Client: Which surface of the Eubacteriales chemotaxis protein CheX does my nanobody cover?

Target: MNLRIQEVFLLLIDQVLKDVTDQVGGIRLYRNDTLPSGEVCTMHATFEGGYHATLVLCAELPLLTRLAQRMLQQEHVSAQDIEDLAKEYFNVICGHIAVGLFRAEHISSRFSVPHASVGSYTPEKDTDAQSVLNYVSDQNENAQIIHCVLNESKSIKE

Starting nanobody: QVQLQESGGGLVQAGGSLRLSCTYSGQIPLFSAMGWFRQAPGKERETVATILVASGRTQYADAVKGRFTISRDNAKDTVYLEMNSLKPEDTAVYYCASGGFGLRVDNPDNWGQGTQVTVSS

Folding the sequences together gives this model.
Amino acid sequence: MNLRIQEVFLLLIDQVLKDVTDQVGGIRLYRNDTLPSGEVCTMHATFEGGYHATLVLCAELPLLTRLAQRMLQQEHVSAQDIEDLAKEYFNVICGHIAVGLFRAEHISSRFSVPHASVGSYTPEKDTDAQSVLNYVSDQNENAQIIHCVLNESKSIKE
Amino acid sequence: QVQLQESGGGLVQAGGSLRLSCTYSGQIPLFSAMGWFRQAPGKERETVATILVASGRTQYADAVKGRFTISRDNAKDTVYLEMNSLKPEDTAVYYCASGGFGLRVDNPDNWGQGTQVTVSS
Repeated sequence: MNLRIQEVFLLLIDQVLKDVTDQVGGIRLYRNDTLPSGEVCTMHATFEGGYHATLVLCAELPLLTRLAQRMLQQEHVSAQDIEDLAKEYFNVICGHIAVGLFRAEHISSRFSVPHASVGSYTPEKDTDAQSVLNYVSDQNENAQIIHCVLNESKSIKE
Repeated sequence: QVQLQESGGGLVQAGGSLRLSCTYSGQIPLFSAMGWFRQAPGKERETVATILVASGRTQYADAVKGRFTISRDNAKDTVYLEMNSLKPEDTAVYYCASGGFGLRVDNPDNWGQGTQVTVSS
């Protein structure tokens, strides 16, 4: 049963990420197998309530730069602008996923205020509860979203 | 459906201070901004201050910069307007509103009912 909910969550992640990125940034994302490299913006939040998970979006910096430029309607954006607008962008993504999960499974969830930071890409380490989706944009910027289920191993063992 | 409830208005002497509160409720909020707007008698409603809900990024009208501070407390689902060094010109009904990115007087998704602020000389 938890696997079915996890599958629904992954489908929502994919649908919402593509839709929100296009809606907010005019940026199209496609599934791909190429990992991010170089400088990235990493955004994360934690879901709690009826579903417990972390969600991490890691995107090459040019992608978030274009997104911030569109959101601010400015050619020049600072590093702080990019971090601020990444938080807002990821907040919308998490909100749509939470609504989608409620509509699909009647699961009420909340999520933490997103964090965002810029730094060098570090490949994710293997975990048993981790699911990874990779994307490429319409301008060949790579992104990766990582979903880790929390409390799943504790709850299932009952 | 987001519901907004303002409080904290009242009568204050010039140079005084007030803190307005706006509590929001409803299903998971999908809005990106909240703000305070005001309408003086015989004038059009105008922006006072806005805040983005995730980053905390703020904007202020020139007339209130340095005197007013917008802030949020996500744990209490509340947005505040701290008003210091109040002037008679600040007398108005103050409205809380919510909406998407780029919140202005003409595009909110939701308005509160308003709270009166009166500054006497």

Consultant: A mostly helical one. Binder CDR1 lies against target G95, A98 and V99, CDR2 meets a stretch bearing acidic D81, D84 and E88, and CDR3 reaches hydrophobic M71 and L85. Numbering is sequential along each chain, with no antibody scheme. All structures and binding outcomes here are computed, not measured.

Client: Binder A54 touches target K87, E88 and N91, S55 touches D84 and E88, and both hydrogen-bond to E88. Is A54V with S55T a gain, a loss or a wash?

Consultant: A large predicted loss, with no reliable placement on the target. Branched side chains may crowd this turn, though neither mutation is isolated here.

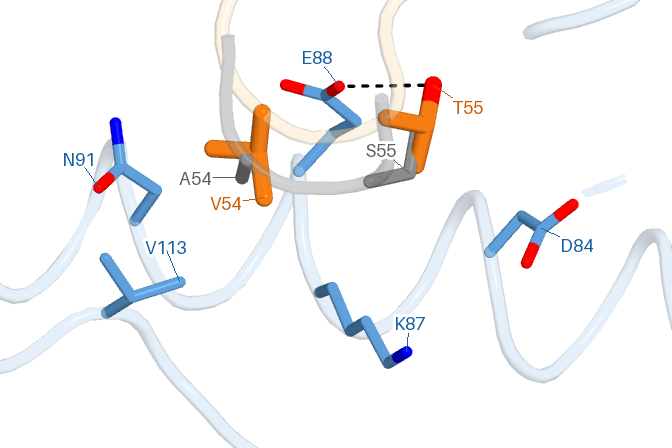
A54V and S55T near target D84, K87, E88 and N91, with old side chains gray, new ones orange and target residues blue. The close-ups each come from a single predicted structure, whose polar contacts are dashed; the text follows the consensus of the predictions, so the two can differ.

Client: Binder F31 grazes target N91. What does F31T do to the interaction?

Consultant: It is predicted to loosen it greatly, leaving the binding position uncertain. So faint a contact doesn't explain that.

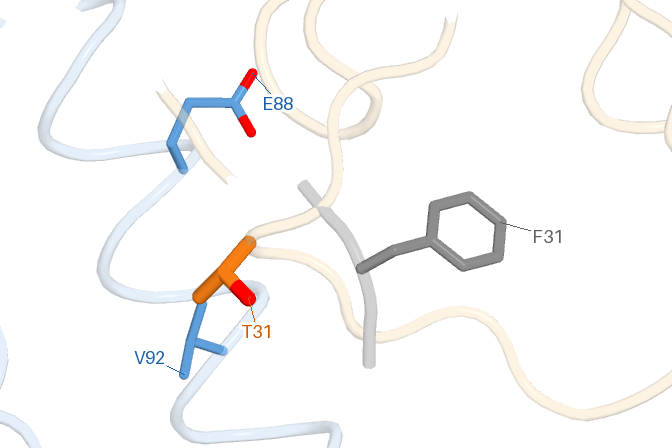
F31T overlaid on the earlier design's pose, near target E88 and V92.

Client: Binder I28 rests against target A98 and V99. Explain what I28L does to binding.

Consultant: It severely impairs predicted binding. Leucine keeps V99 but loses A98, while binder F101 picks up target L72. Its shape may seat the loop less well.

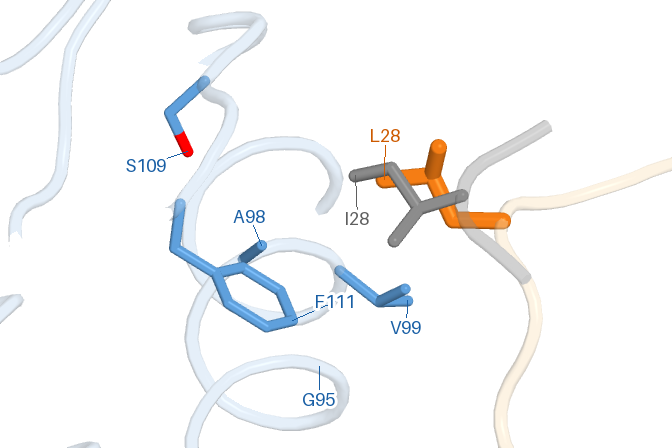
I28L beside target G95, A98 and V99.

Client: Binder F101 nestles against target M71 and L85. Would F101D make binding worse or better?

Consultant: Far worse in the prediction, and no convincing complex emerges. A charged carboxylate probably suits that hydrophobic patch poorly.

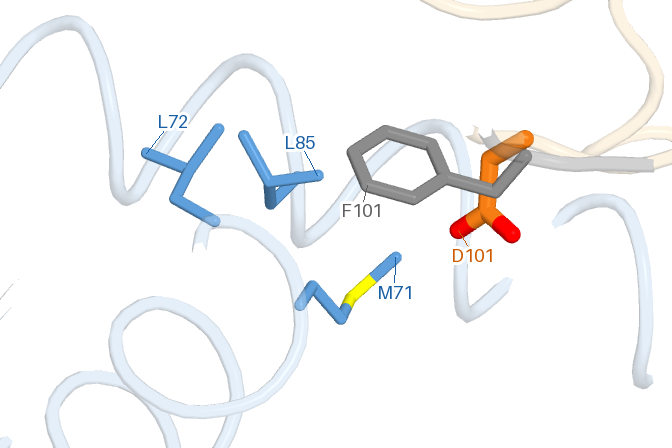
F101D overlaid on the earlier design's pose, near target M71, L72 and L85.

Client: And F101M, at that same patch: gain, loss or wash?

Consultant: A large predicted loss, again without a dependable pose. Methionine is hydrophobic too, so the patch may need the ring's broad, rigid surface.

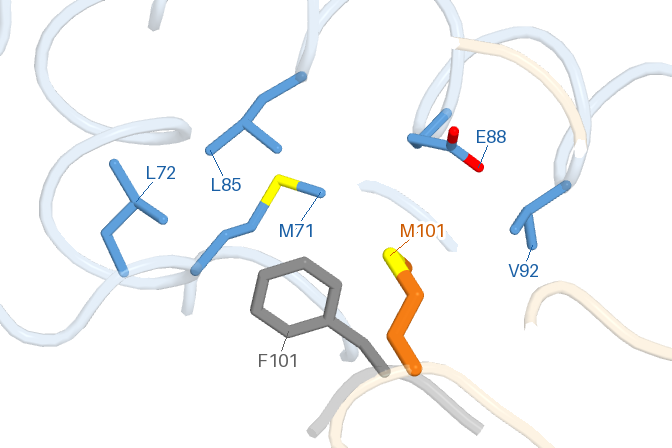
F101M with target M71, L72 and L85.

Client: Back to binder I28, against target A98 and V99. Say what I28N does to the interaction.

Consultant: It tightens the modelled interaction, and this variant replaces the start as the best design so far. N28 makes no lasting target contact, but binder P29 now meets target G95 and V99, and binder L30 gains H96. Unlike leucine, polar asparagine may turn toward water and let its neighbors settle onto the helix.

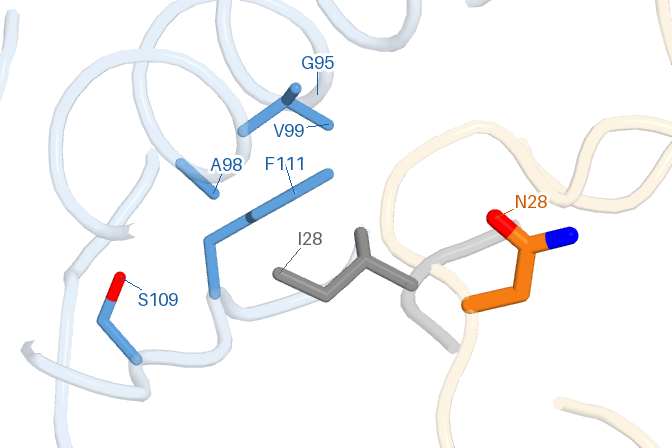
I28N with target G95, A98 and V99.

Client: Binder S55 touches target D84 and hydrogen-bonds to E88 through backbone and side chain. How does adding S55T affect binding?

Consultant: Predicted binding falls sharply, and the placement becomes unreliable. Threonine keeps the hydroxyl, so its extra methyl probably doesn't fit.

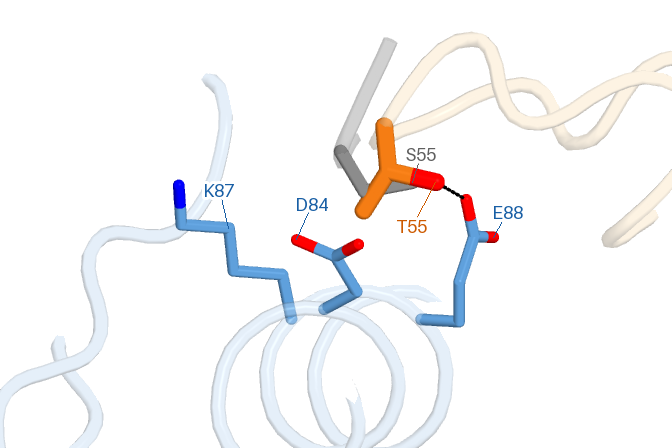
S55T beside target D84, K87 and E88.

Client: Binder Q27 brushes target R110, and binder G56 brushes E88. Would Q27R with G56P bind worse or better?

Consultant: Far worse, as modelled. R27 finds no stable partner, and P56 only skims target D84. Repulsion from R110 or a turn strained by proline could be responsible.

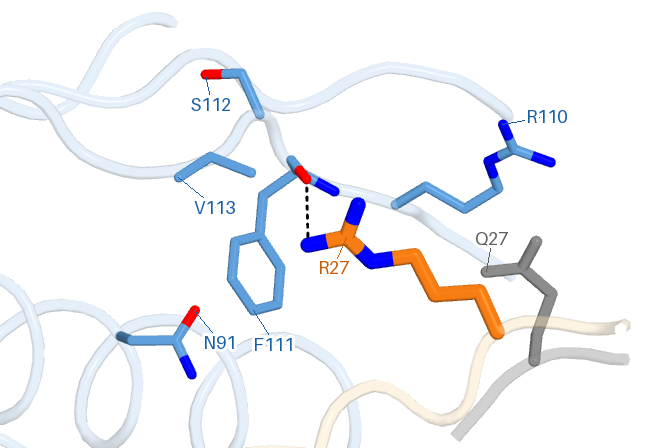
Q27R with target R110, F111 and S112.

Client: In the best design so far, binder F31 has a backbone hydrogen bond to target N91, and G56 still brushes E88. Quick check on F31T with G56N: gain, loss or wash?

Consultant: A predicted gain, so both are carried forward with I28N. T31 only grazes N91, and N56 only grazes E88, so contacts don't explain it. F31T alone fares badly in the starting design, which suggests that its effect depends on I28N, G56N or both.

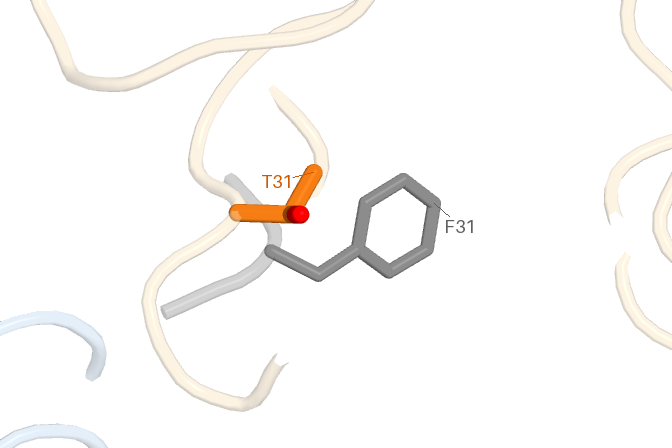
F31T, with no target residue near enough to be drawn.

Client: Binder A54 sits against target K87, E88 and N91, and F101 against M71 and L85. What do A54Y and F101M together do to the interaction?

Consultant: They loosen it greatly in the prediction, with no trustworthy pose. Tyrosine may be too bulky, but F101M is damaging by itself earlier, so A54Y's share is unclear.

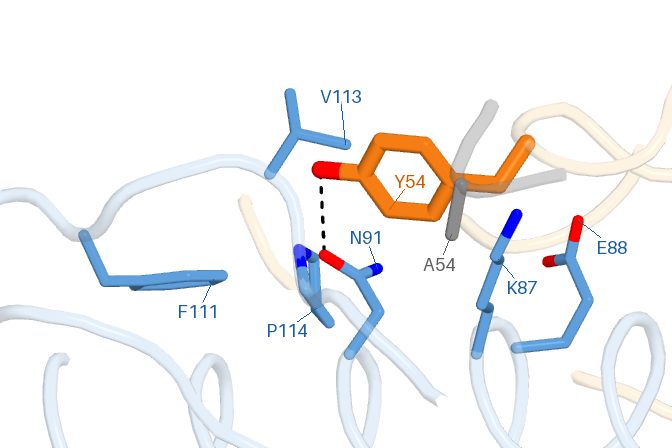
A54Y among target K87, E88, N91 and V113.

Client: Binder V53 lightly touches target E88 and N91. Binder R57 lies along L72 and L85 and forms salt bridges with D81 and D84. Explain what V53M with R57Y does.

Consultant: The pair strongly impairs computed binding. M53 just reaches E88. Y57 keeps L72 and L85 but loses the salt bridges, and binder F101 loses L85. The missing positive charge is a likely cause, though V53M may contribute.

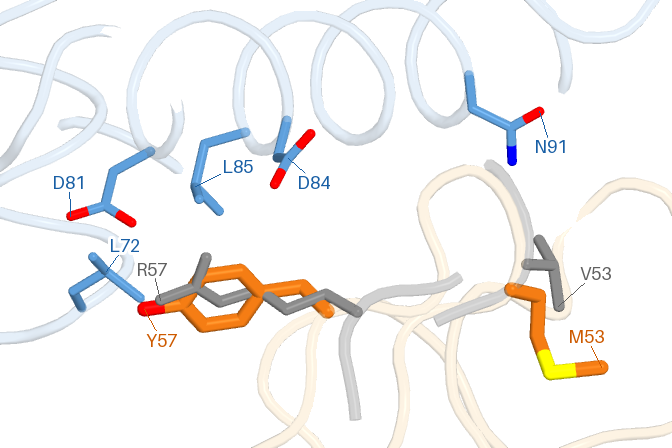
R57Y and V53M with target L72, D81, D84, L85 and N91.

Client: Binder L30 covers target G95, H96 and V99, while S55 touches D84 and bonds to E88. Would L30I with S55G be worse or better?

Consultant: Binding is expected to be far worse, and no clear pose remains. Glycine removes the hydroxyl that bonds to E88, and isoleucine branches nearer the backbone. Either could matter.

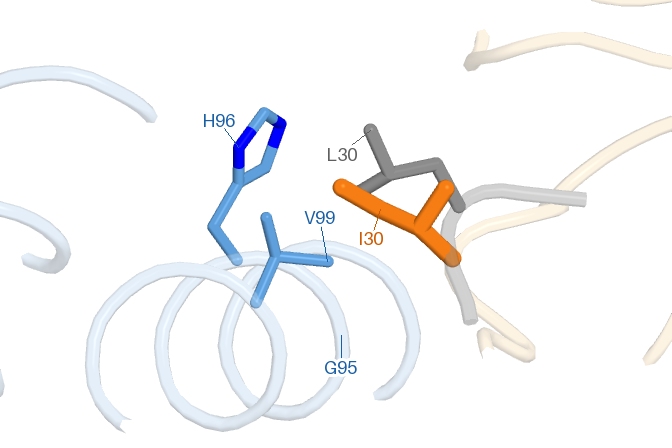
L30I beside target G95, H96 and V99.

Client: Binder P29 now rests on target G95, A98 and V99, and A54 on K87, E88 and N91. P29S with A54F: gain, loss or wash?

Consultant: A large predicted loss, with the docking uncertain. Every larger residue tried at 54 accompanies a loss, suggesting limited room, but each comes with a second mutation.

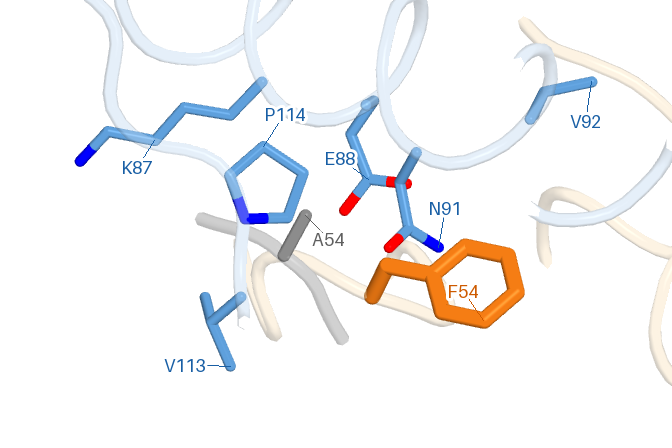
A54F among target K87, E88, N91 and V113.

Client: Say what P29A alone does, given that proline's contacts with target G95, A98 and V99.

Consultant: Nothing notable; the predicted interaction holds, though the mutation isn't kept. Alanine retains only G95, so proline's other contacts appear dispensable.

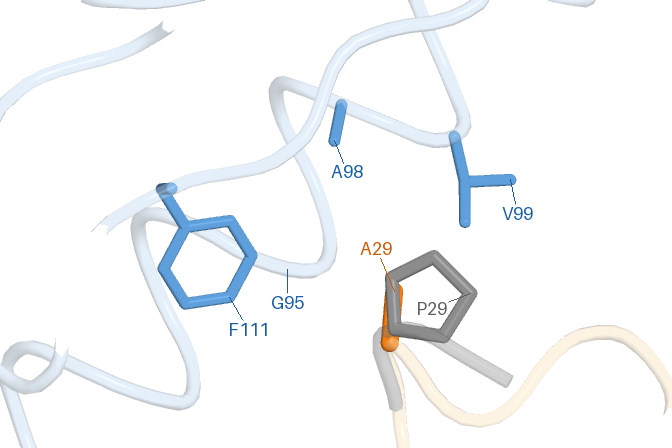
P29A beside target G95, A98 and V99.

Client: Explain what L30P does to binding, where the binder's leucine covers target G95, H96 and V99.

Consultant: It greatly weakens predicted binding. P30 touches the same residues, but binder P29 loses G95, A98 and V99. Since P29A tolerates losing some of those, I suspect that consecutive prolines distort the loop more broadly.

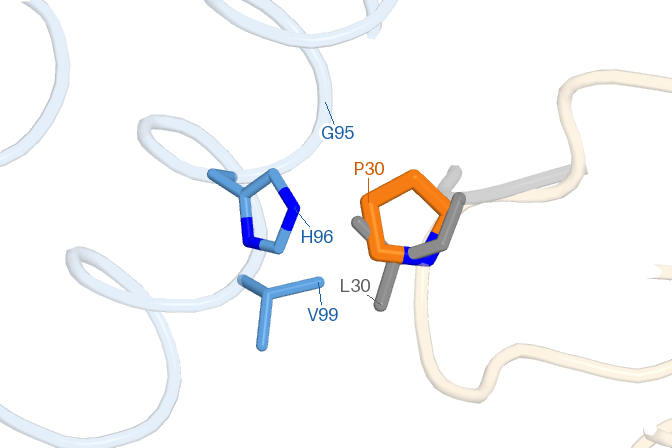
L30P beside target G95, H96 and V99.

Client: Binder S32 skims target E88 and V92. Would S32L make binding worse or better?

Consultant: Worse, by prediction, so serine stays. Leucine does press against V92, but its bulk may disturb nearby loops or shield charged E88 from water.

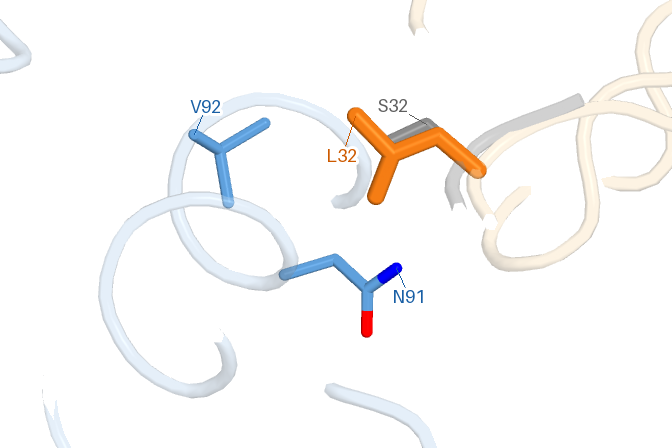
S32L near target N91 and V92.

Client: Which design comes out best overall?

Consultant: The one with I28N, F31T and G56N. It is predicted to bind far better than the start, with a confidently modelled interface.

Final nanobody: QVQLQESGGGLVQAGGSLRLSCTYSGQNPLTSAMGWFRQAPGKERETVATILVASNRTQYADAVKGRFTISRDNAKDTVYLEMNSLKPEDTAVYYCASGGFGLRVDNPDNWGQGTQVTVSS

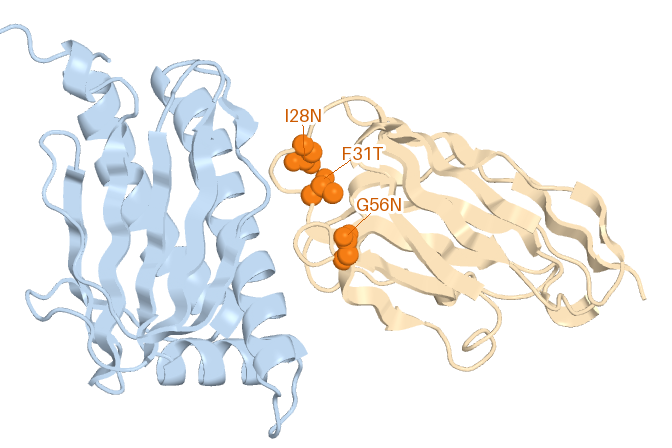
The final complex, with the target pale blue, the binder pale orange and the I28N, F31T and G56N side chains as orange spheres.

Client: So what does this target want from a binder?

Consultant: At the acidic stretch, the predictions favor a compact CDR2 turn and a positive charge. Binder L52 leans on target E88, small A54 and S55 hydrogen-bond to it, and R57 pairs with D81 and D84. For target M71 and L85, they favor the aromatic ring of binder F101. Over target G95, H96 and V99, they favor binder L30, with proline or alanine at 29 and polar asparagine at 28. T31 and N56 are supported only as a pair, alongside N28.

They argue against threonine at binder position 55, aspartate or methionine at 101, proline at 30, and leucine at 28 or 32. Enlarging A54 or removing R57's charge also looks unfavorable, though that evidence comes only from paired mutations.